# Mutating a minibinder against ribosomal protein uL14

The binder covers an exposed β-strand edge and its flanking loops on the large ribosomal subunit protein uL14 of *Pyrobaculum arsenaticum*. In the starting model, strand 4 of the 89-residue minibinder pairs with that edge, with helix 1 on one side and strands 2 and 3 on the other.

Target sequence: MAKRGGKRTVGVPYRFHVTPGIFMNSLVPVADNSGAKLVRVIGVVGHYSKTVHRRIPGAGVGDMVVVVVKEGKPELRRQIFRGIVVRQRRPYRRPDGTWVAFEDNAVVIVTPEGDPKGSEIHGPVAMEATLRWPTIANLASIVV

Starting binder: DEFTVGDIRFRLTSRRIRVNGRPWYVFDLTIIDLDDDDDDDDERFVIVMRASARPRDNARRLRRTLRRFARFMRNRRLRRALLRFIRRR

The two are predicted to dock like this:
Amino acid sequence: MAKRGGKRTVGVPYRFHVTPGIFMNSLVPVADNSGAKLVRVIGVVGHYSKTVHRRIPGAGVGDMVVVVVKEGKPELRRQIFRGIVVRQRRPYRRPDGTWVAFEDNAVVIVTPEGDPKGSEIHGPVAMEATLRWPTIANLASIVV
Amino acid sequence: DEFTVGDIRFRLTSRRIRVNGRPWYVFDLTIIDLDDDDDDDDERFVIVMRASARPRDNARRLRRTLRRFARFMRNRRLRRALLRFIRRR
Repeated sequence: MAKRGGKRTVGVPYRFHVTPGIFMNSLVPVADNSGAKLVRVIGVVGHYSKTVHRRIPGAGVGDMVVVVVKEGKPELRRQIFRGIVVRQRRPYRRPDGTWVAFEDNAVVIVTPEGDPKGSEIHGPVAMEATLRWPTIANLASIVV
Repeated sequence: DEFTVGDIRFRLTSRRIRVNGRPWYVFDLTIIDLDDDDDDDDERFVIVMRASARPRDNARRLRRTLRRFARFMRNRRLRRALLRFIRRR
């Protein structure tokens, strides 16, 4: 598998509707070397239209969530961060008709702007996350 | 690898990848209705899982994931074929 290398021109943000698989209070593993190991979802950062706040509060691959660190380095515990969902267990269907599922759920800890806190992402990353977040694409070793 | 159950053909391929020194499988499953010349009826699945050193663990987890996929399939004929395929494997 070739790496996702180099800088790429980011075009118009791609809006891809993924069936939500991660909900409020879900415990989700962290797939990076930020120091956080396990987080609880306490919010979902919406993709805004005027009706977005009426959606069921859930997240899928490529969504940004608000999380609190439950396990990890002592200096990170109980602190609140943003995360980008990079894998989800619940199957979702891509526009070409293909169903995709991962064995686990996973997030990467980021700033509100989407910049990773860690330098390395563990395990494969869903394509949907890399399409929305170039910073995730730069750190992903394998994109599926 | 291809397998047939009734009039339904299953094409299962796998790709082993290494991420951070740990192995993963990417399974690509296509389910083809042999009685229908229209390729639009095919179902395609991509399954991404950690590779275990124990082959029985890998098979068990793949079967569990395929059962999950069956619940989301719209084509009942293909769904039943998939469930029979899982039991035979």

All structures, and each mutation's effect on binding, are computed rather than measured. Each candidate is made from and compared with the template, the best design up to that point.

## The paired strand and the neighboring helix

The first candidate, V48G in strand 4, ranks far worse. Valine forms backbone hydrogen bonds with target A101 and E103 and rests its side chain against F102, P124 and V144. With glycine, the binder cannot be placed reliably, probably because it loses both nonpolar packing and a residue that favors strand geometry.

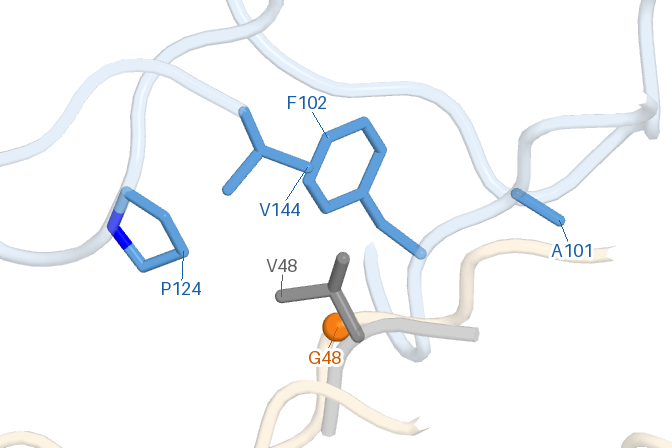
V48G, with the old residue in gray, the new one in orange, and target A101, F102, P124 and V144 in blue. These views use one predicted model apiece and draw its polar contacts as dashes; only those that persist from model to model count as bonds in the text.

T65I, in helix 1, is predicted to boost binding and becomes the template. Threonine has no persistent partner, whereas isoleucine lies against target E103, and binder R68 gains packing with target R89 and P91. The larger, nonpolar side chain may help seat the helix.

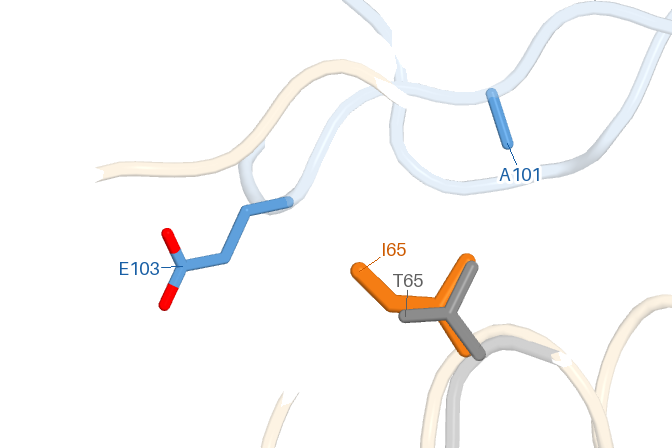
T65I beside target A101 and E103.

P55A, also in helix 1, leaves the ranking essentially unchanged and is not kept. Neither residue engages the target steadily, and binder R68 loses its packing against target R89 at no evident cost.

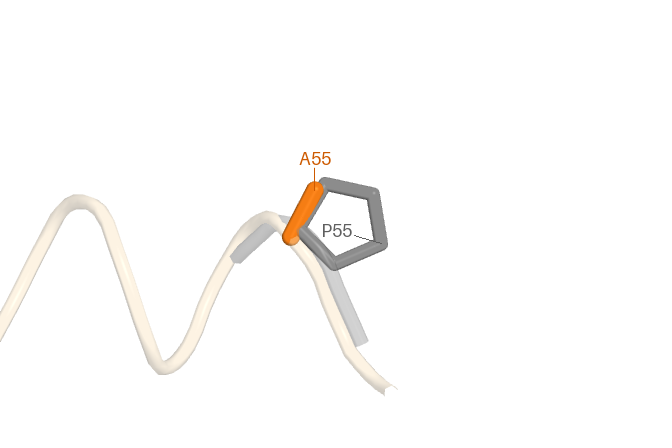
P55A, with no target residue near enough to show.

## The two flanks of the strand pair

Predicted affinity is lower for V19H/R44M, in strands 2 and 4. Histidine trades valine's contact with target G123 for packing and a hydrogen bond at S141, while neighboring binder N20 loses its hydrogen bonds to target E120 and G123. Methionine preserves the backbone pairing with target W99 but gives up arginine's contact with T98. Either mutation could be responsible, and neither is retained.

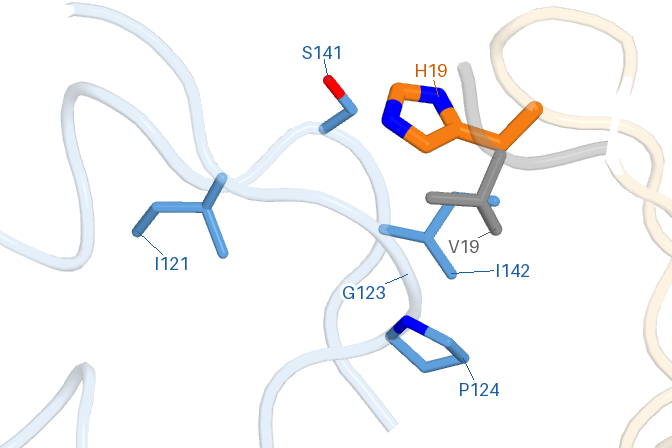
V19H among target I121, G123, P124, S141 and I142.

R18L/F69K, in strand 2 and helix 1, ranks worse. Position 18 only grazes target I142 with either residue. Binder F69 covers target P91, W99, V100 and A101, but lysine reaches only P91 and W99, and binder E43 and R68 lose contacts with target W99 and R89, respectively. Placing a charge on this nonpolar patch is the likelier cause, although it is not tested alone.

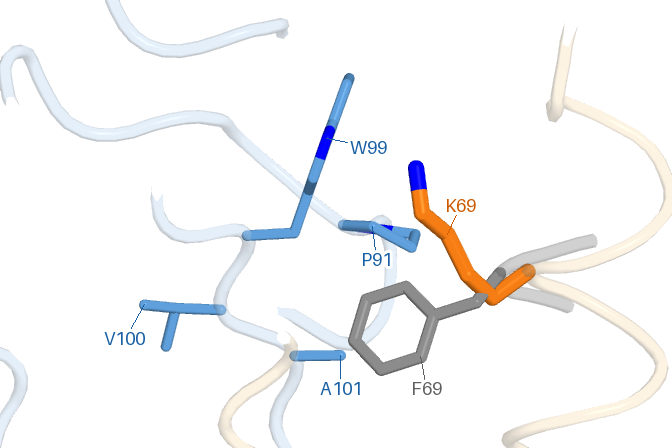
F69K facing target P91, W99, V100 and A101.

F69M ranks better and is carried forward. Methionine covers the same target residues as phenylalanine, while binder R68 loses a hydrogen bond to the backbone of target R89. A flexible nonpolar chain may fit more comfortably, but the contacts alone do not explain the gain.

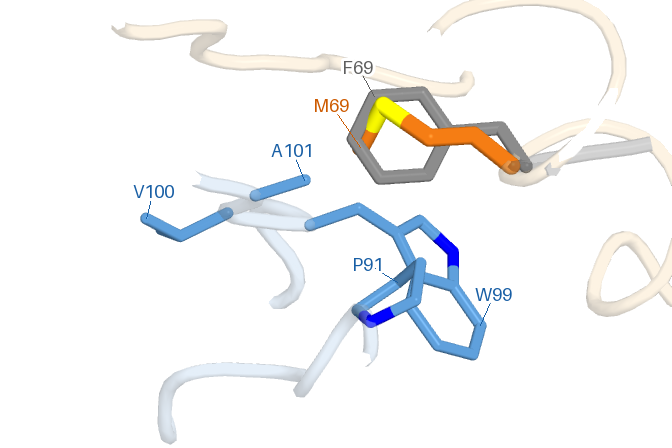
F69M facing target P91, W99, V100 and A101.

With V48I in strand 4, predicted affinity is about level, so valine stays. Isoleucine preserves the backbone pairing and the packing against target F102, P124 and V144, and binder R74 picks up a contact with target R93. The site appears to accept an extra methylene group without rewarding it.

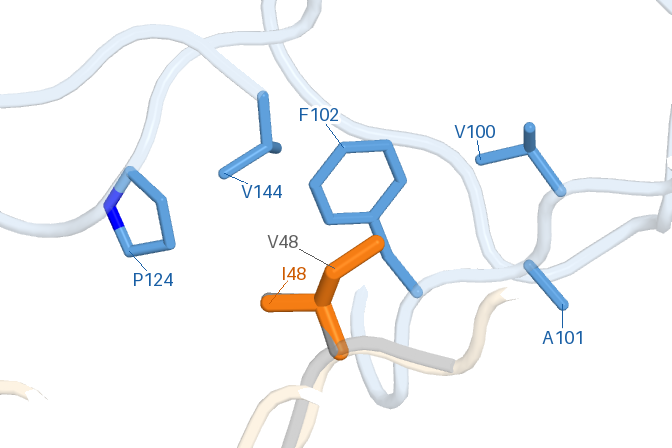
V48I with target V100, A101, F102, P124 and V144.

R54D/F72V, in a loop and helix 1, is predicted to boost binding, and both mutations enter the template. Position 54 has no lasting target contact before or after. At position 72, valine keeps target P91 and W99 but releases R90, and binder R68 regains its hydrogen bond to the target R89 backbone. The benefit could come from reduced bulk, the charge reversal, or both.

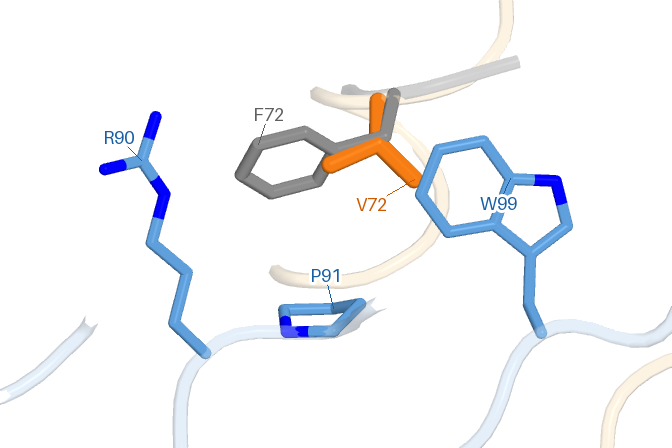
F72V near target R90, P91 and W99.

W24Y, in strand 3, is predicted to diminish binding. Tryptophan spans target G123 and P124, whereas tyrosine touches only P124, which suggests that the broader ring suits this loop. Binder N20, M49 and R68 lose contacts with target E120, E103 and R89, respectively. New contacts with target I121, M1 and R4 apparently do not compensate.

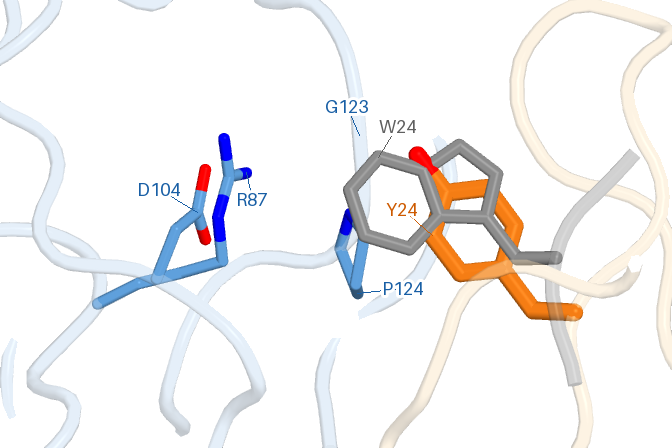
W24Y with target R87, D104, G123 and P124.

## The surface around target W99

F45K, in strand 4, ranks slightly better and is adopted. Phenylalanine lies against target W99, which lysine merely brushes, and binder E43 loses its hydrogen bond to the same tryptophan. These losses do not account for the small gain.

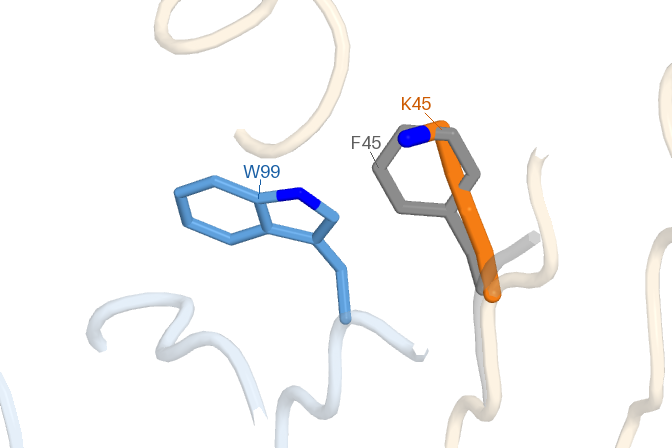
F45K next to target W99.

Predicted affinity is higher for K45L/M69F, which becomes the template. Leucine packs against target W99 and V100, while the restored phenylalanine keeps P91 and W99 without methionine's reach to V100 and A101. Binder E43 recovers its hydrogen bond to target W99, and binder N20 gains one to the target I121 backbone, although binder V46 parts from target T98. Leucine and phenylalanine may share the nonpolar patch well, but their contributions cannot be separated.

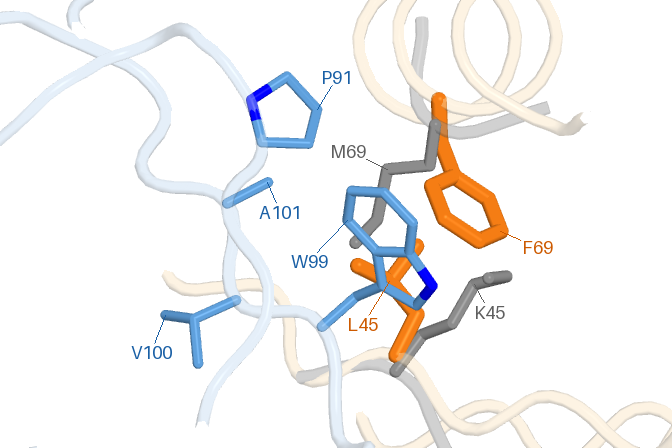
K45L/M69F with target P91, W99, V100 and A101.

## From the rim to the central strand

N20Y/R68F, in a loop and helix 1, ranks about the same and is set aside. Tyrosine replaces asparagine's hydrogen bonds to target I121, G123 and S141 with packing against E120 and H122. Phenylalanine removes a positive charge close to target R89, keeps contact with R89 and P91, and adds R90. Gains and losses may cancel, or both positions may simply be tolerant.

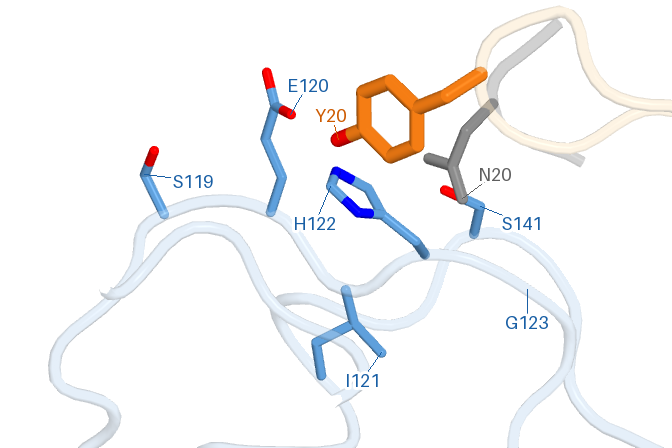
N20Y alongside target S119 to G123 and S141.

L45I/V48R, both in strand 4, ranks far worse. No dependable bound arrangement emerges, so the new contacts are unknown. Leucine to isoleucine is chemically mild, and the more plausible cause is the long, charged arginine directed at target F102, P124 and V144, though the pair does not isolate it.

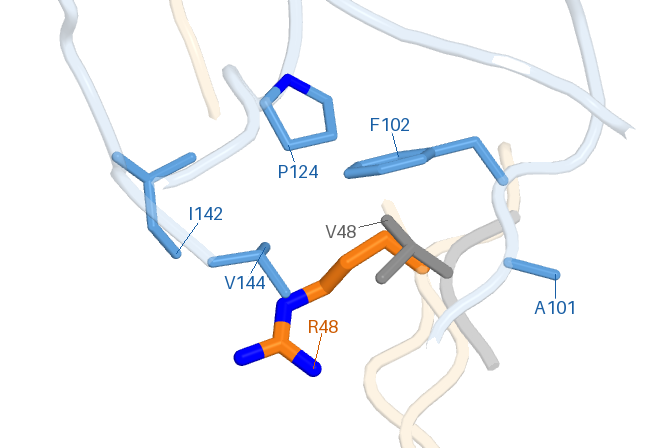
V48R with target A101, F102, P124, I142 and V144.

M49R, the next position along the strand, is predicted to diminish binding sharply. Arginine touches target E103 as methionine does, but binder R50 loses its salt bridge to that glutamate and binder R61 its packing against it. Binder N20 also loses its hydrogen bond to target S141. Although arginine looks like a natural partner for an acid, adding one here may crowd and repel the arginines already present.

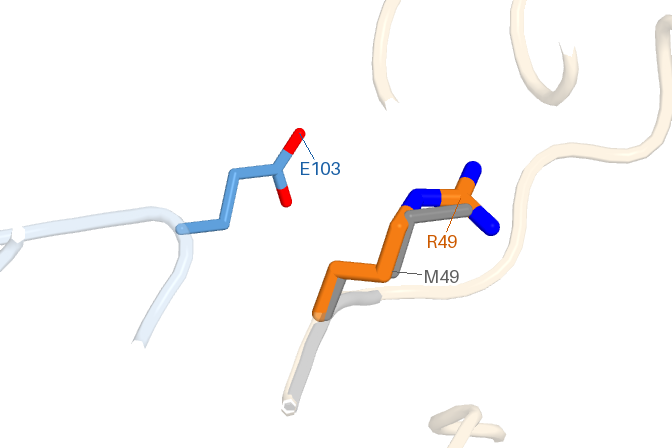
M49R beside target E103.

P55S, in helix 1, makes little difference to predicted affinity, and the template stands. Like proline and alanine, serine has no steady target contact. Binder R50 loses its salt bridge to target E103 and approaches the positive target R87, so loss of that bridge alone is unlikely to explain the M49R result.

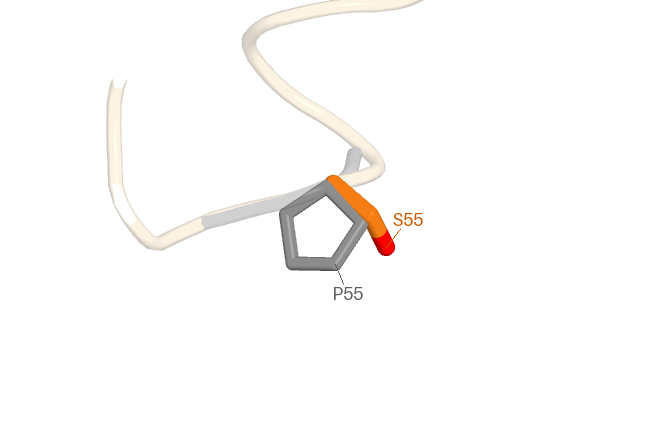
P55S, with no target residue within drawing range.

Predicted affinity is far lower for E43N/V48E, both in strand 4. Asparagine forfeits the salt bridge to target R93 and the hydrogen bond to W99, although binder D42 takes over both. Glutamate at position 48 maintains the backbone pairing and touches target F102 and V144, but loses P124. Binder V19, N20 and R50 also shed contacts. A charge in the nonpolar site is the probable main cost, consistent with the other position 48 variants, though E43N may contribute.

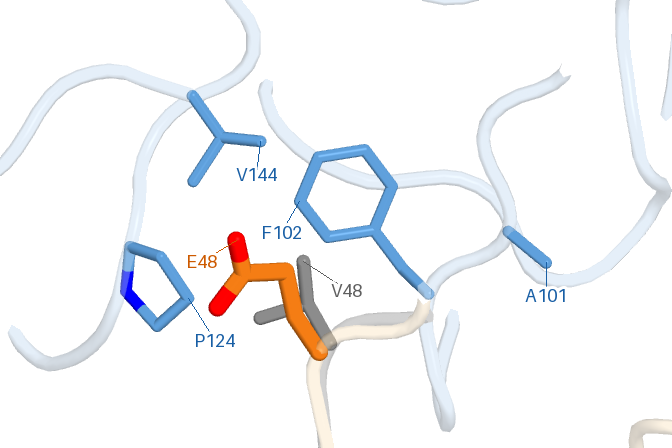
V48E with target A101, F102, P124 and V144.

## The interface as a whole

The best design is the template produced by K45L/M69F. It differs from the start by F45L/R54D/T65I/F72V, ranks far better than the starting binder, and has a confidently predicted interface.

Final binder: DEFTVGDIRFRLTSRRIRVNGRPWYVFDLTIIDLDDDDDDDDERLVIVMRASADPRDNARRLRRILRRFARVMRNRRLRRALLRFIRRR

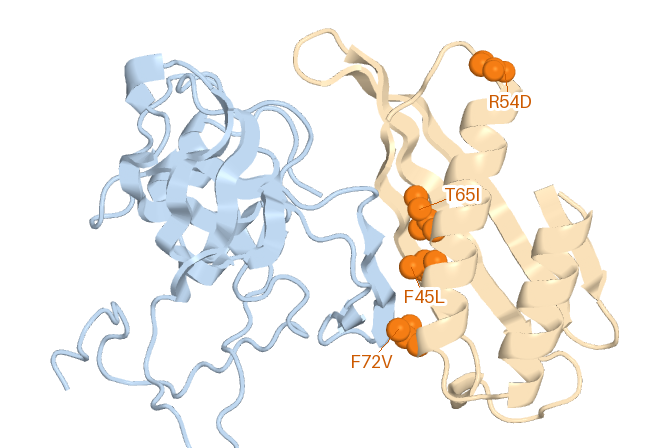
The final complex, with the target in pale blue, the binder in pale orange, and side chains that differ from the start as orange spheres.

The predictions favor a binder strand whose backbone, at positions 44, 46 and 48, pairs with target W99, A101 and E103. Position 48 is best served by a branched nonpolar side chain, valine or isoleucine, against target F102, P124 and V144.

On one flank, the models favor nonpolar cover for target P91, W99 and V100, supplied by binder L45, F69 and V72, with binder E43 bridging to target R93. There is some latitude here, since methionine also suits position 69 and lysine is tolerated at 45. On the other flank, they favor keeping binder V19 and the broad ring of W24 over target G123 and P124. Around target E103, the preferred arrangement combines packing from binder M49 and I65 with salt bridges from binder R50 and R61.

The predictions argue against glycine at binder position 48, arginine at 49 and tyrosine at 24. With less certainty, because the evidence comes from paired mutations, they also disfavor a charge of either sign at 48 and lysine at 69.